A minibinder for a bacterial VapC toxin

A tryptophan stands out from a helix of the target, a VapC family toxin from a bacterial type II toxin-antitoxin system. Around it lie leucines, valines and a few polar side chains, and against this surface sits a 66-residue helical minibinder.

Target sequence: MIVYLDNSALNRPFDDQKQARIWLETLALSVILQLIETGAVEAVRSPAQDLENSENPFALRQQWVDKCLRLARRAVALDATVKTRALDCERQGLKPLDALHVASAERAGVTHFLTCDDRLQRRYSGTMIVLNPVDFVLLWSEENP

Starting binder: MKKISKKDKKKLKKLIKLLKEFVKANGDEADLKTLESAEKLIDDGDNSELEKALKKIIKKRFGIVQ

Co-folded model of the target and the binder:
């Protein structure tokens, strides 16, 4: 399994933890980061994550995201193929940054795109399985008893 | 904290079980006790106690207290 975590997933620890969904997703992120660190899954990063992170006004959140991204063992470049695919994803209804994320992840051969953004999950059409971090952990655990 | 559905309790139990396995491998006994307390509270405790335990786990694993 090759995974890509978008910034909605990476920032979950800073969201209001009064909702069951939010702390379930936060705990799932903790499991996923451990799976990446141990090498059980491969993580990929891209400049799209850095671009979105640079717009975050909260220094502690930026530092957390940077720390998570350092666990990725491979990075994909923002080349012409990625840009062309991102424009196509944008035309299909994805927000510009979301389009850049999914196009970058596809280029890198990501199998599972992990996001907390339900609209991205509904609108995406392409080669990857797009799912919530909680659902990914449940899937992984069923495949790795 | 709002009422937790049966489906969400099942997911939470699975996530805590996986975290316990990682902590056992790494040998951090204080983390294991915290996870065991939260696991017990899912069915047996009130939601206020469970929320406190989950906040403790999240703070420990993500360092958000600082």
């Amino acid at each position: 399994m090759i995974v890509y975590l978008d910034n909605s997933a990476l920032n979950r620890p800073f969201d209001d933890q009064k909702q069951a969904r939010i702390w379930l997703e936060t705990l799932a992120l903790s499991v996923i980061l451990q799976l990446i660190e141990t090498g059980a899954v491969e993580a990929v990063r891209s400049p799209a994550q850095d671009l979105e992170n640079s717009e975050n006004p909260f220094a502690l959140r930026q530092q957390w995201v940077d720390k998570c991204l350092r666990l990725a063992r491979r990075a994909v470049a923002l080349d012409a193929t990625v840009k062309t695919r991102a424009l196509d994803c944008e035309r299909q209804g994805l927000k510009p940054l979301d389009a850049l994320h999914v196009a970058s992840a596809e280029r890198a051969g990501v199998t599972h795109f992990l996001t907390c953004d339900d609209r991205l999950q509904r609108r995406y059409s392409g080669t990857m399985i797009v799912l919530n971090p909680v659902d990914f952990v449940l899937l992984w655990s069923e495949e790795n008893p | 904290m709002k009422k937790i559905s049966k489906k969400d309790k099942k997911k939470l139990k699975k996530l805590i079980k996986l975290l316990k396995e990682f902590v056992k491998a790494n040998g951090d006994e204080a983390d294991l006790k915290t996870l065991e307390s939260a696991e017990k509270l899912i069915d047996d405790g009130d939601n206020s106690e469970l929320e406190k335990a989950l906040k403790k786990i999240i703070k420990k694993r993500f360092g958000i207290v600082q």

Every structure and every effect on binding here comes from a computer prediction, and none is measured. Each variant is made from, and compared with, the template, meaning the best design so far. Changes are always in the binder, which meets the target mainly through helices 1 and 3.

1. Is it correct to say that the F22Y variant outperforms the template in predicted binding? Result: Incorrect; it underperforms. In helix 1, F22 rests against target V31, Q34 and L35. Tyrosine keeps Q34 and reaches target T38 but leaves the valine and leucine, which suggests that its hydroxyl suits this nonpolar patch poorly.

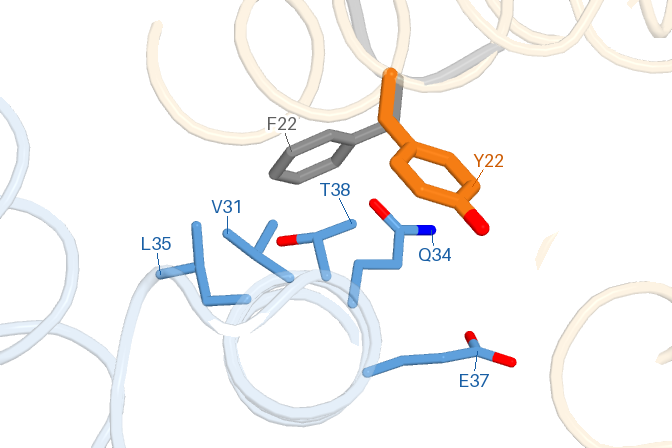
F22Y beside target V31, Q34, L35 and T38, with the old side chain gray, the new one orange and target residues blue. The close-ups each come from a single predicted structure, whose polar contacts are dashed; a bond that most other predictions lack is treated as absent in the text.

2. Is the binder predicted to bind worse after D8F/I64Y? Result: Yes, it binds worse in the model. In helix 1, F8 adds target A20 to the aspartate's contact with L24. In helix 3, position 64 moves from target P13 to F14. Meanwhile binder I4 loses target W23, and I58 loses target Q17. The new rings may crowd the fit, though neither can be blamed alone.

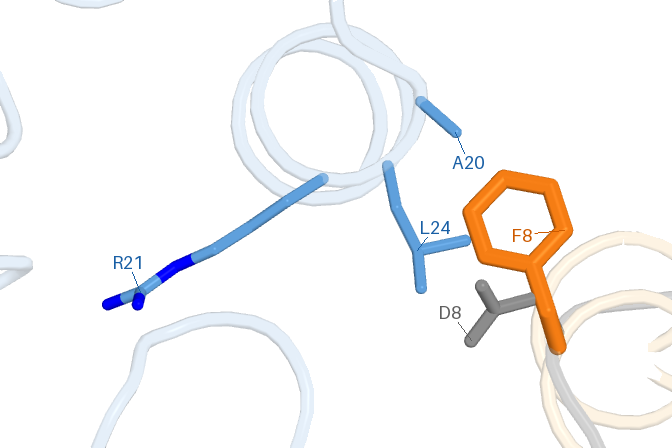
D8F beside target A20, R21 and L24.

3. Would L19A hurt how the binder sticks to the target? Result: Yes, it is predicted to hurt. The helix 1 leucine lies against target V31, which alanine hardly reaches, and binder F22 loses that valine too. A methyl group seems too small to support this cluster.

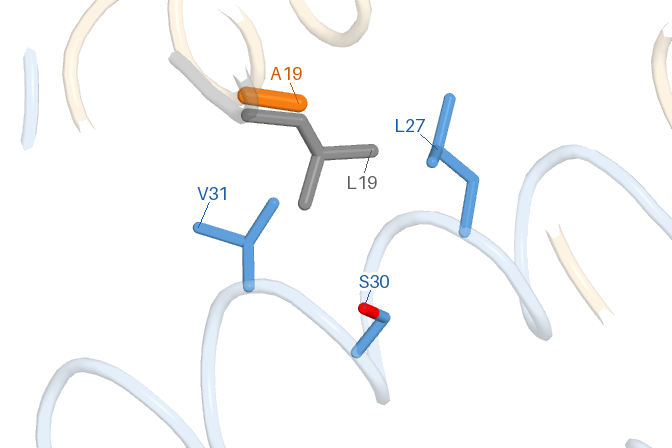
L19A beside target L27, S30 and V31.

4. Is it correct that E51H/I64M outperforms the template? Result: Correct; it is predicted to do better and becomes the template. Both changes are in helix 3. E51 only grazes target K18, and histidine grazes K18 and W23. Position 64 trades target P13 for F14, while binder M1 leaves target W23. Flexible methionine may suit the aromatic ring, but Y64 reaches it too, so the contacts leave the gain largely unexplained.

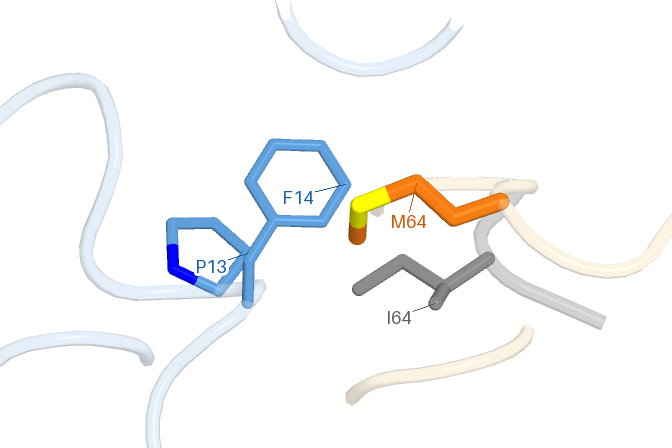
I64M beside target P13 and F14.

5. Is this a worse binder after K14S/L18E/F62M? Result: Yes, predicted binding is far worse. In helix 1, S14 nearly loses the lysine's contact with target L138. E18 abandons target V31 for W140 and a hydrogen bond to S141, and binder F22 loses target V31 and L35. In helix 3, F62 spans target P13, T26, L29, S30 and W64, whereas methionine keeps only P13 and W64. Thinner nonpolar packing on both helices is the likely cost.

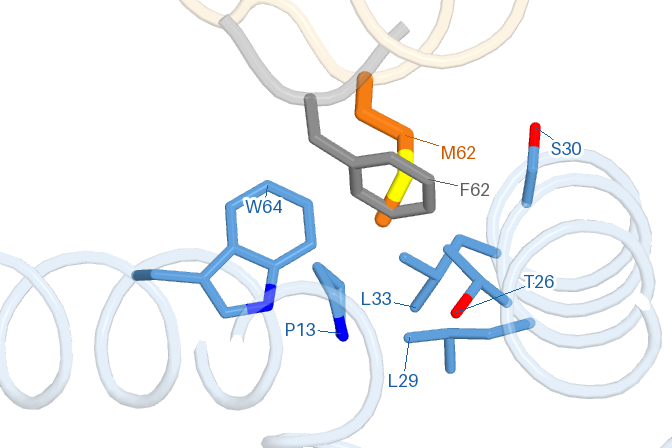
F62M beside target P13, T26, L29, S30 and W64.

6. Would K11I/F22Q hurt binding? Result: No, the prediction shows no real effect, and the template stays. In helix 1, I11 retains the lysine's contacts with target L24 and V134 but not L138. Q22 gives up target L35, keeps V31 and Q34, and hydrogen bonds to the V31 backbone. The changes could each be neutral, or they could cancel.

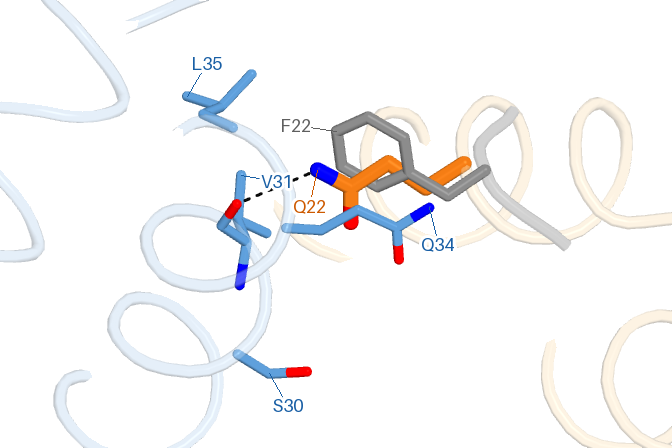
F22Q beside target V31, Q34 and L35.

7. Is it correct that L18N outperforms the template? Result: Incorrect; it falls far short in the prediction. L18 in helix 1 covers target V31, and with asparagine the binder cannot be placed reliably at all. Since nothing else changes, the leucine appears essential here, probably because a short polar amide cannot replace its hydrophobic surface.

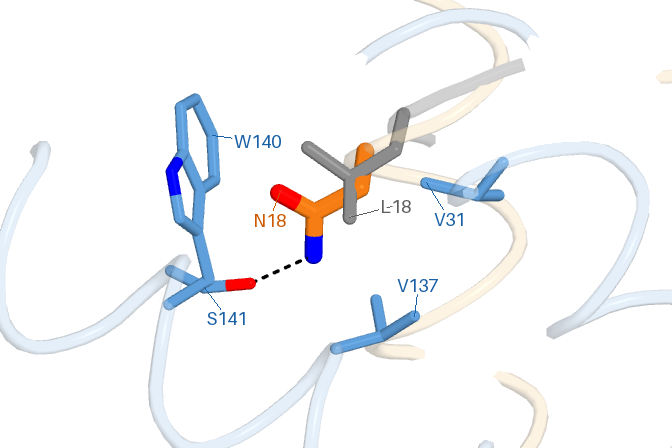
L18N beside target V31, V137, W140 and S141.

8. Does the binder bind worse after L18F/I57A? Result: Yes, it is computed to bind far worse. The template has L18 on target V31 and I57, in helix 3, just brushing target L27. The variant has no trustworthy docked position, so its contacts are unknown. The ring may be too bulky, or alanine may weaken the binder's own core.

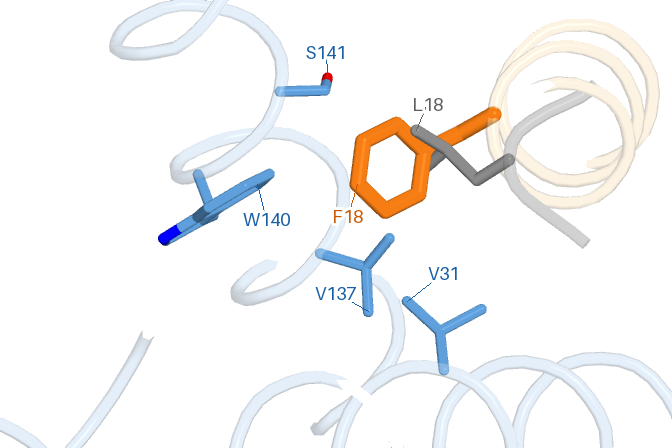
L18F beside target V31, V137, W140 and S141.

9. Would K14Q/L19K hurt binding? Result: Yes, it is predicted to hurt greatly. Q14 touches target L138 as the lysine does. K19 exchanges the leucine's packing against target S30 and V31 for a hydrogen bond to Q34, and binder F22 again loses target V31. A salt bridge appears between binder R61 and target E37. The new polar contacts apparently cannot repay the lost cover on V31.

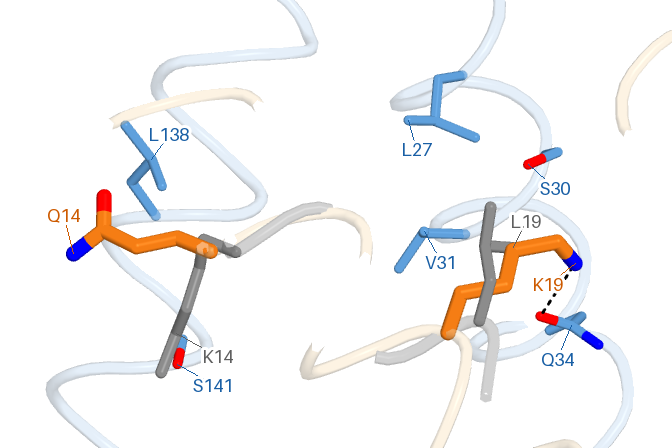
L19K and K14Q beside target S30, V31, Q34 and L138.

10. Is it correct that K11I alone outperforms the template? Result: Correct; predicted binding improves, and I11 is carried forward. Isoleucine keeps target L24 and V134 and drops L138. With no contact gained, the benefit plausibly comes from replacing a charged, flexible side chain with a hydrophobic one beside nonpolar residues. It also implies that F22Q cancels this gain in variant 6.

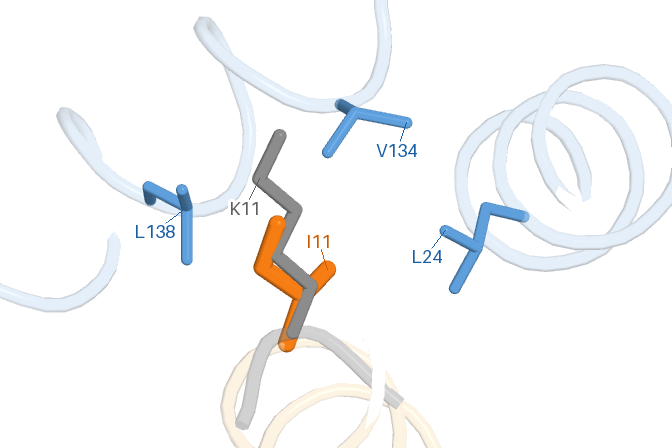
K11I beside target L24, V134 and L138.

11. Is this a worse binder after I4L/L12F/F62L? Result: Yes, far worse in the model. L4, in the N-terminal loop, keeps target W23 and adds A20. F12, in helix 1, keeps target W23 but swaps L24 for L27. L62 holds target S30 and W64 and gains L33, yet loses P13, T26 and L29, while binder I58 leaves target W23. Removing the broad ring at 62 is a plausible cause, though it is not isolated.

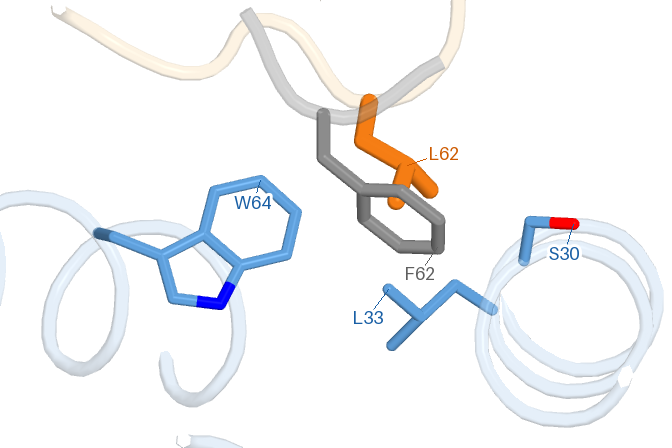
F62L beside target S30, L33 and W64, with the old binder laid onto the new pose.

12. Would K55M hurt binding? Result: Yes, it is predicted to hurt. K55 in helix 3 has no lasting contact with the target, and methionine reaches target Q17. However, binder I11 and L15 both lose target L24, and I58 trades target W23 for L27. A contact at the rim seems to come at the expense of central packing.

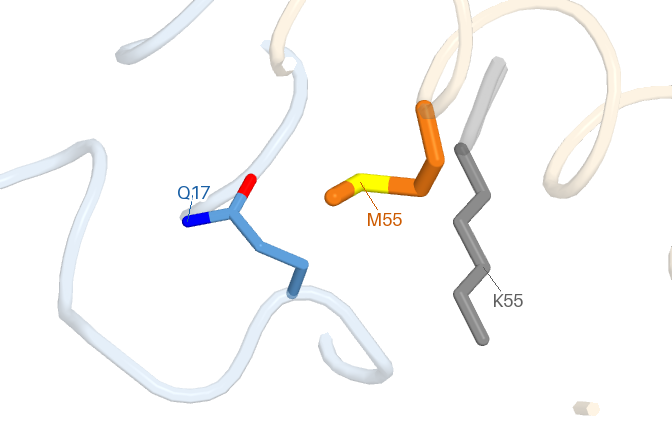
K55M beside target Q17.

13. Is it correct that L15W/L54N/V65M outperforms the template? Result: Incorrect; the prediction is far poorer, with no dependable binding position. In the template, L15 of helix 1 nestles among target L24, L27, A28 and V137. In helix 3, L54 leans on target W23, and V65 skims target P13 and F14. Tryptophan may overfill the first site and asparagine may be too polar for the second, but the effects cannot be separated.

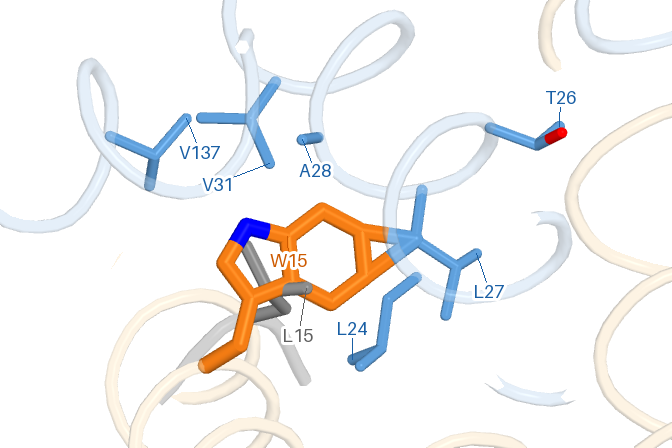
L15W beside target L24, L27, A28 and V137.

14. Does the binder bind worse after K2M? Result: Yes, it is expected to bind worse. K2, in the N-terminal loop, makes no steady contact. Methionine settles against target K18 and Q19, and binder R61 gains a hydrogen bond to target S30. These added contacts do not explain the decline.

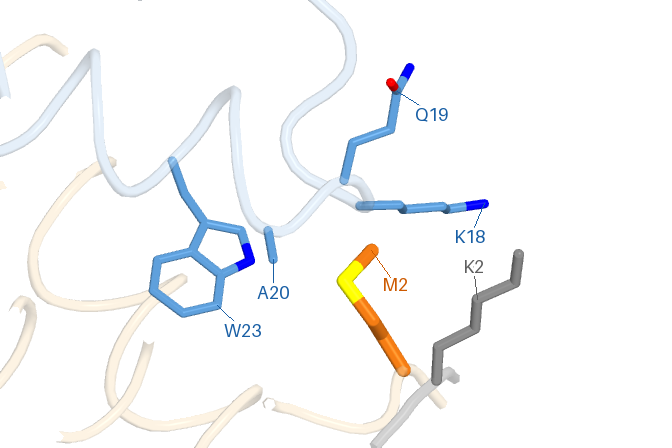
K2M beside target K18, Q19, A20 and W23.

15. Would M1L/L15V hurt binding? Result: Yes, the predicted loss is large. The terminal methionine has no stable partner, while L1 touches target K18. V15 keeps only target L27, losing L24, A28 and V137, and a new salt bridge joins binder D8 to target R21. Valine probably leaves the hollow underfilled, although M1L may contribute.

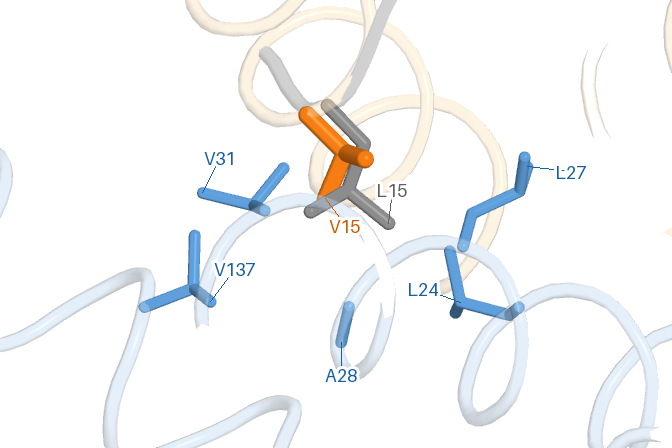
L15V beside target L24, L27, A28 and V137.

16. Is it correct that L19Y outperforms the template? Result: Incorrect; it underperforms by a wide computed margin. Tyrosine retains target V31 and adds S30, but binder L18 shifts from target V31 to S141, I11 loses target L24, and I58 loses target W23. The large ring appears to push other side chains off their partners.

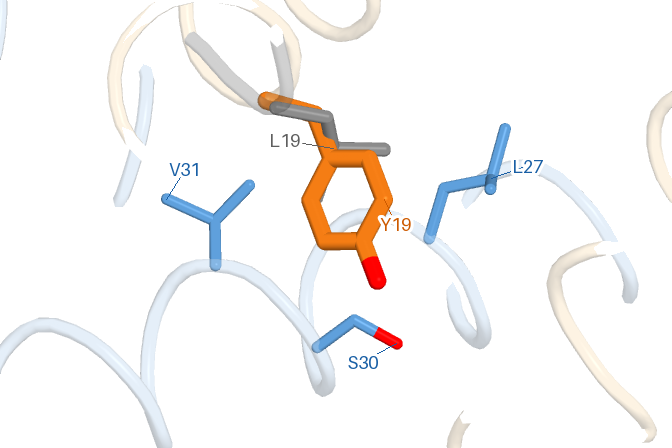
L19Y beside target L27, S30 and V31.

17. Is this a worse binder after D8V/L19I/N47D? Result: No, it is predicted to bind better, and it becomes the template. V8 adds target W23 to the aspartate's contact with L24, and I19 adds target L27 to V31. Position 47, in helix 3, stays clear of the target. Binder V65 gains target W64, while I11 loses target V134. Compact branched side chains plausibly suit this hydrophobic face, but no change earns the credit alone.

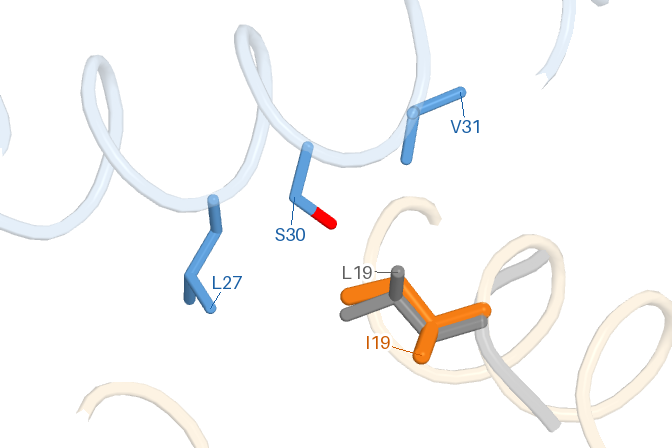
L19I beside target L27, S30 and V31.

18. Would L54N/F62L/Q66N hurt binding? Result: Yes, it is predicted to hurt severely, and the binder's placement becomes uncertain. The variant alters L54, which lies on target W23, and F62, which fills the pocket between target P13 and W64. The terminal Q66 only brushes target P13 and F14, so the two helix 3 changes are the likelier causes.

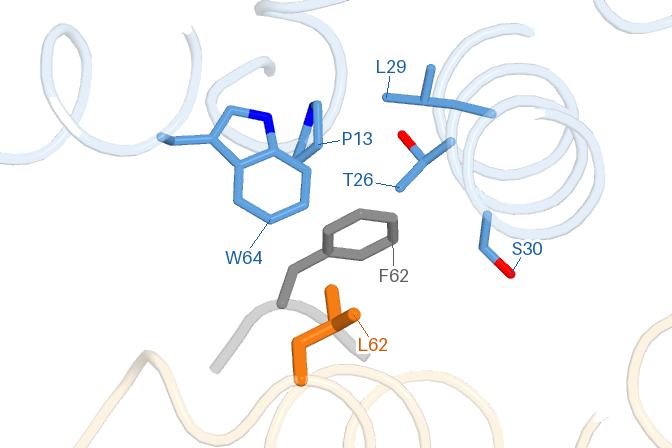
F62L beside target P13, T26, L29, S30 and W64, with the variant laid onto the earlier design's pose.

19. Is it correct that K3H/F22Q/K55M outperforms the template? Result: Incorrect; predicted performance is on par, and the template stays. Loop position 3 remains away from the target. Q22 again trades target L35 for a hydrogen bond to the V31 backbone, and M55 now reaches target W23 as well as Q17. Both changes seem costly in earlier variants, so their effects may depend on the surrounding sequence.

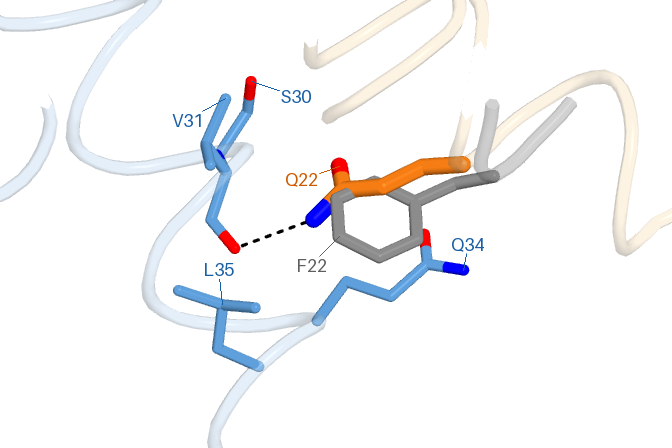
F22Q beside target V31, Q34 and L35.

The best design is variant 17, which carries D8V/K11I/L19I/N47D/E51H/I64M. Its interface is modelled with confidence, and its predicted binding is far better than that of the starting binder.

Final binder: MKKISKKVKKILKKLIKLIKEFVKANGDEADLKTLESAEKLIDDGDDSELHKALKKIIKKRFGMVQ

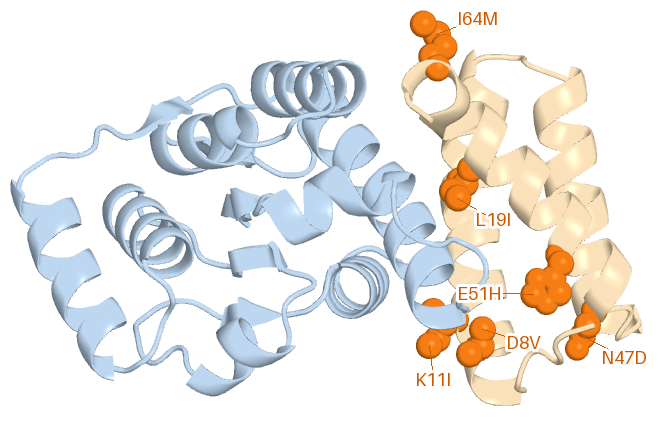
The final complex, with the target pale blue, the binder pale orange and the side chains that differ from the start as orange spheres.

The predictions favor closely fitted hydrophobic cover along the target helix running from W23 to L35. On binder helix 1, that means isoleucine at 11 against target L24, leucine at 15 among target L24, A28 and V137, and leucine at 18 with isoleucine or leucine at 19 over target V31. Phenylalanine at 22 extends the cover to target L35, and glutamine is tolerable there in some settings.

Binder I4, V8, L12, L54 and I58 surround target W23 with aliphatic side chains, while F62 fills the pocket of target P13, T26, L29, S30 and W64. Every variant that replaces L15, L54 or F62 fares far worse in the predictions, though always alongside other changes.

The predictions disfavor polar or charged residues at 18 and 19, side chains too small or too bulky at 15 and 19, and tyrosine at 22. They also give little reward to extra contacts with the target's polar rim at Q17, K18 and Q19, especially when the central hydrophobic packing loosens in exchange.